# Tuning an antibody against a metal-dependent phosphohydrolase

The starting design is an antibody Fv that sits across a helical, arginine-rich face of a metal-dependent phosphohydrolase from Actinomycetes and holds its C-terminal tail.

The target: MTIPTPIRTDLTQRWNEPHRKHHNQRHLDEVLAALETLRGAGLEFAERPVVLAAWFHDAIYDPAGSDNEGDSAELARSLLAEDPDRDEVARLVEMTRDHRPADDDANGIALADADFSVLGADPARYDEYAAGVRAEYRHVPDLIFRSTRRGILAEFLTRDHLYASAQAQRLWEEQARANLRREVRSLVRPAG

The starting Fv: VH: QVQLQQWGAGLLKPSETLSLTCAVYGGSLDGYLWSWIRQPPGKGLEWIGEILAPIFTDYNPSLKSRVTISVDTSKNQFSLKLSSVTAADTAVYYCARLGSAGGTVYFGNWGQGTLVTVSS VL: DVVMTQSPLSLPVTPGEPASISCRSSQSLLDSRGNNDLDWYLQKPGQSPQLLIYLASERASGVPDRFSGSGSGTDFTLKISRVEAEDVGVYYCMQTFDDPFTFGQGTKVEIK

Folding the sequences together gives this model.
């Protein structure tokens, strides 16, 4: 699947912005690879709009911003103005705000599960991801960051499933939960 | 200096629910993991589970179907419930605070222990 | 579950002599950060367990320097360079590498 050259150039520059420590080119490459893994495991989705949505989903990323997903979706509408997949790509990008696709949303499920693939990575890669997130938020005082991050990860752990597709659950669910528990434990305070 | 003080009923009949409470003095529940561990008489230690207030829990799979750990932040307490007890659940039960170092945890502070005996 | 095996299970000692306790895990405890996720605890007679060593080799606050931990991967050792009467009790290793956290069977140290 080929991204139009002007779009690929613009998005590549954005994904390589210096402030990005996790939400960078590596993340994009991993999401794209995860989509291929899910397709190979039998997950069905429309390849073109989902791959385009992967390229756009964090195209605007400001750790201090209030609506990166909405801004990224608007960028997709602008750059894909004449594209027949425009509205589906923008919809998919907005869906990444909460990673809660509807049960019949095949494209949303594929993107959401691929976007969460890093959670199911081996422990060394997960720990790099977690360090990258901390570095992107280094302006936040440690007490506040640890408390906020613990809350986010704890919410993920209360869900029945992190992944919507059976394919992603089989591939990544167990390791992802182990990784999340390990990070939560690392965010607690020293005991005396 | 954080101190943990625990209490609860020490004698149960089979099928009853074990219920223990641990009060935390000299510190807050916030920012720490809190755990229950048990020790059958004359035997080794078994981890039961942990809680990060207010709702994240992680339990030993061998007990998960019967265990609930919960927090009462207004009283600075956390508790253990273990349903459908049998004689195999007879043990000294400990509450503990987990701290972290190097990205993993350790049991830095322990309660005094409560012997729970399940008759029959 | 990770199985933790201690040896010996009973260790009679003479005060002033060294003591050594072995702990072996059924899988490596070396985590992705390069740490060995192993603790040592002492349960003195009639008391709750207390932390001695974490991360295989780090002494907890207030623990005398006669206690030392070593080892990596699957094989770990707790050493007491000169046993004192107050060191009697049951010593446990415990792993925090994988859920559920598991303890060794314990090593009872007592004065002979």
């Amino acid at each position: 699947m080929t991204i139009p050259t002007p779009i690929r150039t613009d998005l590549t520059q954005r994904w390589n912005e210096p402030h990005r420590k996790h939400h960078n080119q590596r993340h994009l490459d991993e999401v794209l690879a995860a989509l291929e893994t899910l397709r190979g495991a039998g997950l069905e989705f429309a390849e073109r709009p989902v791959v385009l949505a992967a390229w756009f989903h964090d195209a605007i990323y400001d750790p201090a911003g209030s609506d990166n997903e909405g801004d990224s979706a608007e960028l997709a509408r602008s750059l894909l103005a004449e594209d027949p997949d425009r509205d589906e790509v923008a919809r998919l990008v907005e869906m990444t705000r909460d990673h809660r696709p509807a049960d019949d949303d095949a494209n949303g499920i594929a993107l959401a599960d691929a976007d969460f693939s890093v959670l199911g990575a081996d422990p060394a890669r997960y720990d790099e991801y977690a360090a990258g997130v901390r570095a992107e938020y280094r302006h936040v005082p440690d007490l506040i960051f640890r408390s906020t991050r613990r809350g986010i990860l704890a919410e993920f752990l209360t869900r029945d499933h992190l992944y919507a597709s059976a394919q992603a659950q089989r591939l990544w669910e167990e390791q992802a939960r182990a990784n999340l528990r390990r990070e939560v434990r690392s965010l607690v305070r020293p005991a005396g | 200096q954080v101190q943990l003080q625990q209490w609860g009923a020490g004698l149960l009949k089979p099928s009853e629910t074990l219920s223990l409470t641990c009060a935390v003095y000299g510190g807050s529940l916030d920012g720490y993991l809190w755990s229950w561990i048990r020790q059958p008489p004359g035997k080794g230690l078994e981890w039961i589970g942990e809680i990060l207030a207010p709702i994240f829990t992680d339990y030993n799979p061998s007990l998960k179907s019967r265990v609930t750990i919960s927090v009462d932040t207004s009283k600075n307490q956390f508790s253990l419930k273990l349903s459908s007890v049998t004689a195999a659940d007879t043990a000294v039960y400990y509450c503990a605070r987990l701290g972290s170092a190097g990205g993993t945890v350790y049991f830095g502070n322990w309660g005094q222990g409560t012997l729970v005996t399940v008759s029959s | 579950d990770v199985v933790m095996t201690q040896s010996p299970l009973s260790l009679p000692v003479t005060p002033g002599e060294p003591a050594s306790i072995s702990c072996r895990s059924s899988q490596s405890l070396l985590d992705s950060r390069g740490n060995n996720d192993l603790d040592w605890y002492l349960q003195k007679p009639g008391q709750s367990p207390q932390l001695l060593i974490y991360l295989a080799s780090e002494r907890a606050s207030g623990v005398p320097d006669r206690f030392s931990g070593s080892g990596s991967g699957t094989d770990f050792t707790l050493k007491i360079s000169r046993v004192e009467a107050e060191d009697v009790g049951v010593y446990y290793c415990m792993q925090t590498f994988d859920d559920p956290f598991t303890f060794g069977q314990g090593t009872k140290v007592e004065i002979k």

Antibody residues are marked HC (heavy chain) or LC (light chain), and unmarked residues belong to the target. Numbering runs sequentially along each chain.

HC Glu50, HC Asp58 and LC Asp99 form salt bridges with Arg185, and the two aspartates also pair with Arg181. CDR-H1 and CDR-H3 meet the tail from Val188 to Ala191, CDR-H2 lies against Arg150, Leu157 and Thr158, and CDR-L1 reaches Asp127.

Every structure and outcome here comes from a prediction model, with no assay behind it. Each mutant is made from the running best and compared with it.

## 1. LC R33G

This swap is predicted to destabilize the complex severely. LC Arg33, in CDR-L1, forms a salt bridge with Asp127, though it also lies near the like charge of Arg182. With glycine, the model finds no reliable binding pose. Losing the bridge and loosening the loop probably outweigh any relief from repulsion.

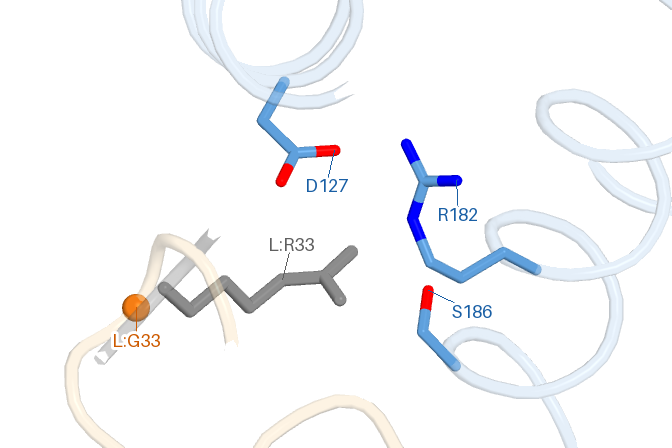
LC R33G beside Asp127, Arg182 and Ser186, with the old side chain in gray, the new one in orange and target residues in blue. Dashes in these pictures mark polar contacts in a single prediction; the discussion ignores those that don't recur across predictions.

## 2. HC E50K

Predicted affinity is far lower. HC Glu50, in CDR-H2, pairs with Arg185, and lysine leaves the model unable to place the antibody with confidence. The likely cause is a positive charge facing an arginine where a negative one used to be.

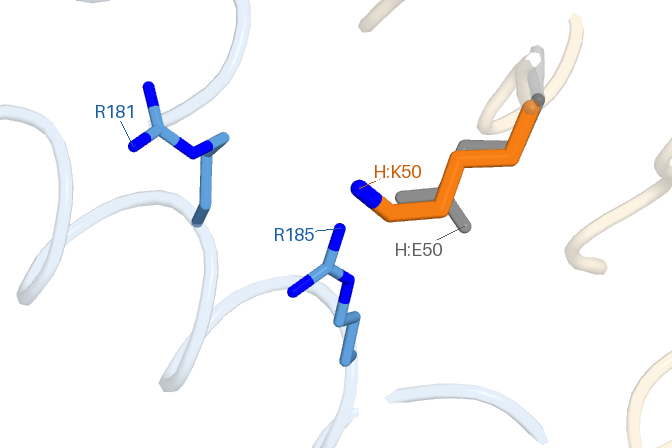
HC E50K near Arg181 and Arg185, with the mutant laid onto the earlier design's pose.

## 3. LC S61L

Predicted binding is essentially unchanged, and the swap is not kept. Serine and leucine at this CDR-L2 position both only graze Gly192, the target's last residue. A larger hydrophobic side chain seems to have little to bury here.

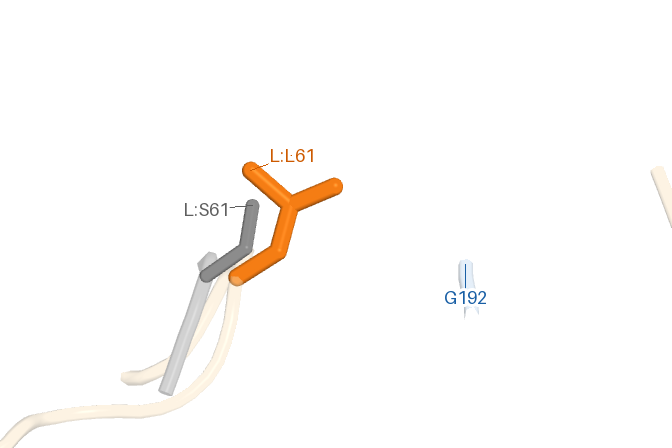
LC S61L next to Gly192.

## 4. HC Y32W

By the model, this mutant is much less likely to bind. HC Tyr32, in CDR-H1, rests against Arg189 and Ala191 and hydrogen-bonds to the backbone of Pro190. Tryptophan yields no trustworthy pose. Its wider ring, which lacks the hydroxyl, may be a poor match for the tail.

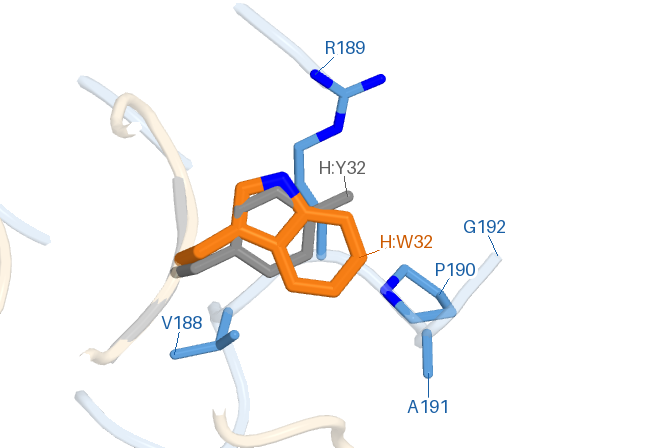
HC Y32W alongside the target's tail, Val188 to Gly192.

## 5. HC D58N

The swap is predicted to boost binding greatly, and the mutant becomes the running best. HC Asp58, in CDR-H2, bridges to Arg181 and Arg185, whereas neutral asparagine simply leans on Arg181.

The hold on the tail also shifts. HC Asp30 and HC Ser100 gain hydrogen bonds with Arg189, and HC Ser100 pairs backbone to backbone with Ala191. Meanwhile, HC Arg97 loses its packing against Ala191, and HC Tyr106 loses its hydrogen bond there.

Why would giving up salt bridges help? With HC Glu50 and LC Asp99 already serving these arginines, another carboxylate may crowd the site with negative charge and be costly to strip of water.

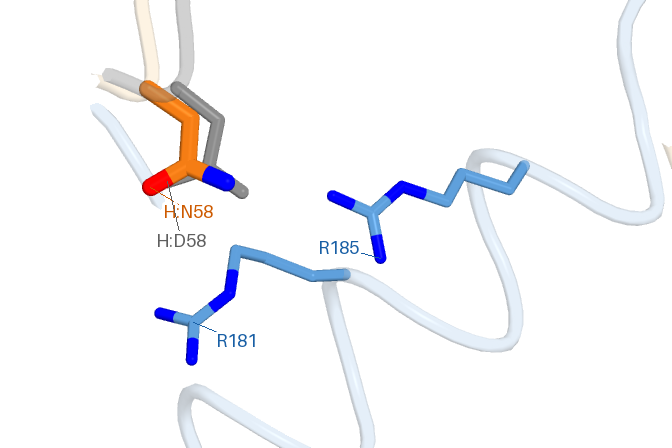
HC D58N facing Arg181 and Arg185.

## 6. HC L52V

Predicted affinity falls steeply. HC Leu52, in CDR-H2, lies against Arg150, and with valine no dependable pose emerges. Valine is shorter and branches closer to the backbone, so it may fail to fill the same space.

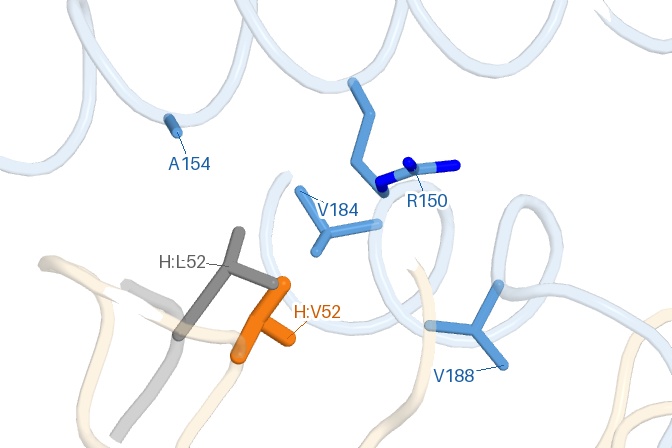
HC L52V among Arg150, Ala154, Val184 and Val188.

## 7. HC L33W

This mutant is predicted to bind far more weakly. HC Leu33, in CDR-H1, nestles against Arg185 and Val188. The model cannot dock the tryptophan version convincingly, which suggests that this central spot has no room for so large a ring.

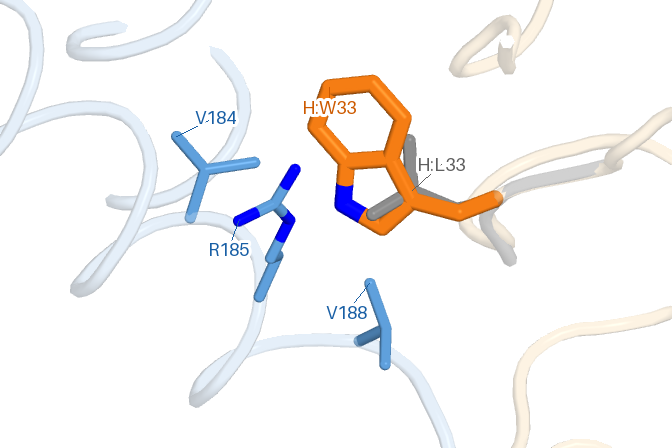
HC L33W near Val184, Arg185 and Val188, with the mutant laid onto the earlier design's pose.

## 8. LC S32E

The model expects this swap to diminish binding sharply. LC Ser32, in CDR-L1, touches Pro123 and Ala124 and hydrogen-bonds to Asp127. Glutamate leaves the pose uncertain, plausibly because it replaces a small hydrogen-bond donor with a longer side chain that repels Asp127.

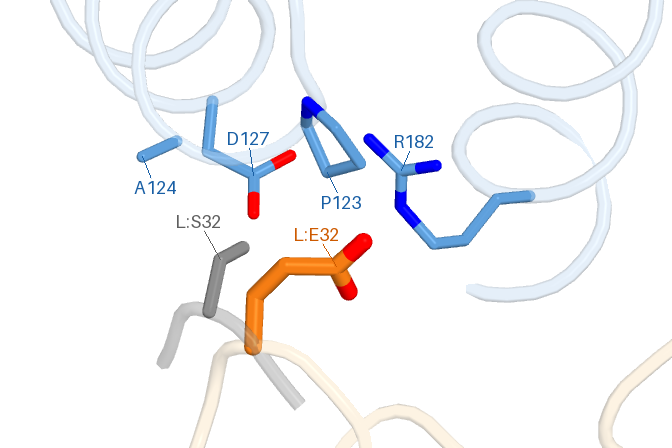
LC S32E near Pro123, Ala124, Asp127 and Arg182.

## 9. HC I55R

Predicted affinity is higher, so this mutant takes over as the running best, with HC Asn58 retained. HC Ile55, in CDR-H2, touches Thr158, while the arginine makes no consistent contact with the target. Elsewhere, HC Leu98 comes to rest against Arg185.

The local contacts do not explain the gain. Arginine may suit a partly exposed position better, or let the loops settle differently.

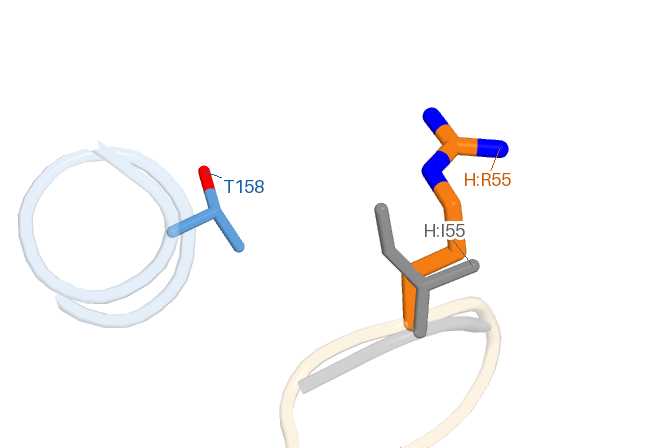
HC I55R beside Thr158.

## 10. LC S32K

By the model, this mutant is less likely to bind. Lysine still touches Ala124 and lies against Asp127, but it loses serine's hydrogen bond and forms no salt bridge in return. HC Leu98 also slips off Arg185.

With both glutamate and lysine faring poorly, the position appears to need serine's short reach and well-placed hydroxyl more than either charge.

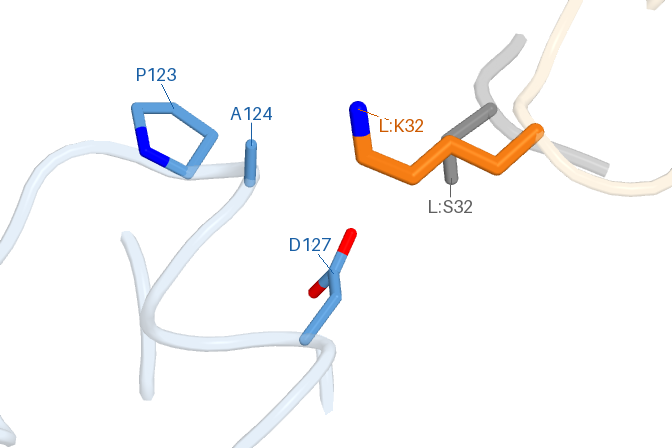
LC S32K near Pro123, Ala124 and Asp127, with the old binder laid onto the new pose.

## 11. HC E50D

The complex is predicted to be far less stable. Aspartate keeps the charge that HC Glu50 offers Arg185, yet the model settles on no credible pose. Being a methylene shorter, it probably cannot make the same salt bridge. Taken with the lysine mutant, this suggests that both charge and length matter.

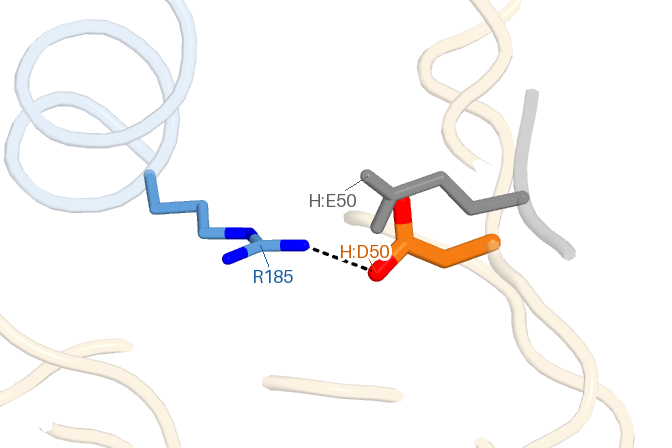
HC E50D opposite Arg185.

## 12. HC R97G

This swap brings a large drop in predicted affinity. HC Arg97 only brushes Pro190 and Ala191 in the running best, but with glycine the antibody can no longer be placed reliably. Such faint contacts hardly explain the loss. Sitting at the base of CDR-H3, the arginine may brace the loop that holds the tail.

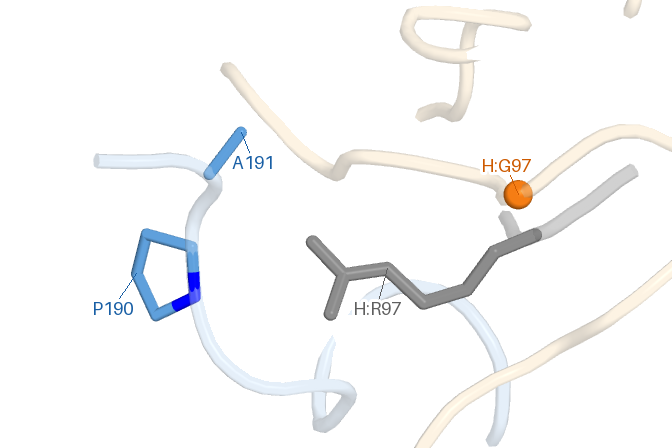
HC R97G near Pro190 and Ala191.

## 13. HC L52I

The swap is predicted to diminish binding heavily. Where leucine sits firmly against Arg150, isoleucine only skims Arg150 and Val184. HC Asp30 loses its hydrogen bond to Arg189, HC Leu98 leaves Arg185, and HC Ser100 trades a bond to the backbone of Val188 for one to that of Arg185.

Isoleucine matches leucine in size but shares valine's early branch, so shape is the likely problem in both mutants.

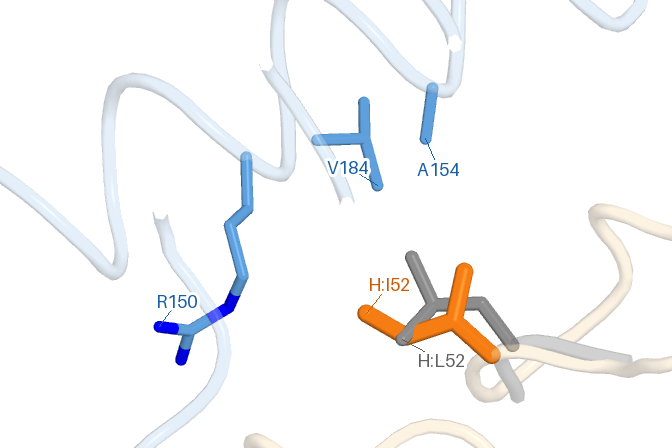
HC L52I among Arg150, Ala154 and Val184.

## 14. HC F56Y

This swap is predicted to stabilize the complex, and it joins HC Arg55 and HC Asn58 in the running best. HC Phe56, in CDR-H2, lies against Leu157 and Arg181. Tyrosine keeps Leu157 and exchanges Arg181 for Ala154.

No hydrogen bond to the target appears for the new hydroxyl, so the benefit may come from a better seat for the ring on this helix.

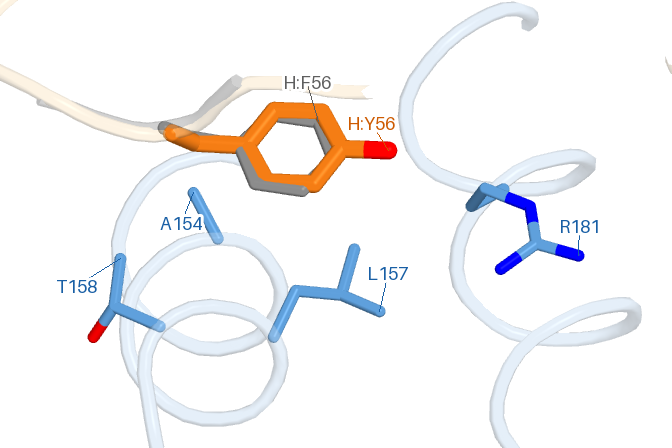
HC F56Y with Ala154, Leu157, Thr158 and Arg181.

## 15. HC N58D

Predicted affinity is lower, and the running best stands. Aspartate restores the salt bridges to Arg181 and Arg185. HC Arg97 and HC Tyr106 recover their earlier contacts with Ala191, and HC Ser100 touches Ser186. However, HC Asp30 loses its bond to Arg189, HC Ser100 loses its bond to Val188, and HC Leu98 parts from Arg185.

The model thus prefers asparagine in both backgrounds, and each time the choice also alters the hold on the tail.

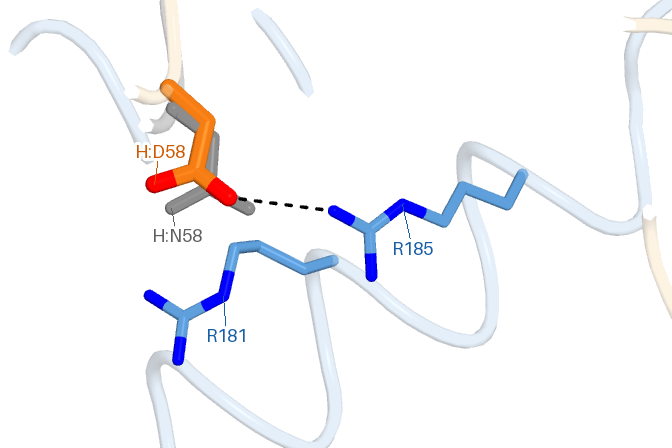
HC N58D facing Arg181 and Arg185.

## The final design

The best design overall is mutant 14, carrying HC I55R/F56Y/D58N, all in CDR-H2. Its modelled interface is confident, and it is predicted to bind far better than the starting Fv. In this model, HC Arg55 does rest against Thr158.

Its sequence: VH: QVQLQQWGAGLLKPSETLSLTCAVYGGSLDGYLWSWIRQPPGKGLEWIGEILAPRYTNYNPSLKSRVTISVDTSKNQFSLKLSSVTAADTAVYYCARLGSAGGTVYFGNWGQGTLVTVSS VL: DVVMTQSPLSLPVTPGEPASISCRSSQSLLDSRGNNDLDWYLQKPGQSPQLLIYLASERASGVPDRFSGSGSGTDFTLKISRVEAEDVGVYYCMQTFDDPFTFGQGTKVEIK

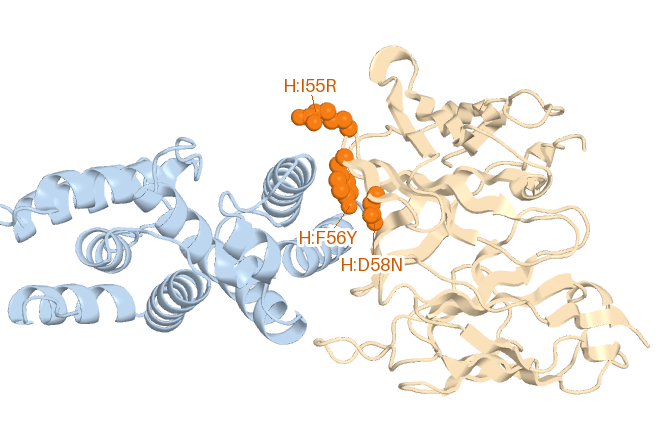
The final complex, with the target in pale blue, the antibody in pale orange and the side chains that differ from the start as orange spheres.

## What this target wants

The predictions favor an interface centered on Arg185, with HC Glu50 and LC Asp99 supplying salt bridges and HC Leu33, HC Leu98, HC Val105 and LC Phe101 packing around it. HC position 50 does best with glutamate's charge and reach, while nearby HC position 58 prefers a neutral amide to another acid.

Along the neighboring helix, they favor leucine at HC position 52 against Arg150, tyrosine at 56 against Ala154 and Leu157, and arginine over isoleucine at 55. The tail is held largely through its backbone, by HC Asp30, HC Gly31, HC Tyr32 and HC Ser100. Asp127 is best met by the small hydroxyl side chain of LC Ser32.

The model disfavors tryptophan at HC positions 32 and 33, early-branching side chains at HC position 52, and long charged ones at LC position 32. It also argues against cutting HC Arg97 or LC Arg33 down to glycine, even though the latter is not among the final design's main contacts.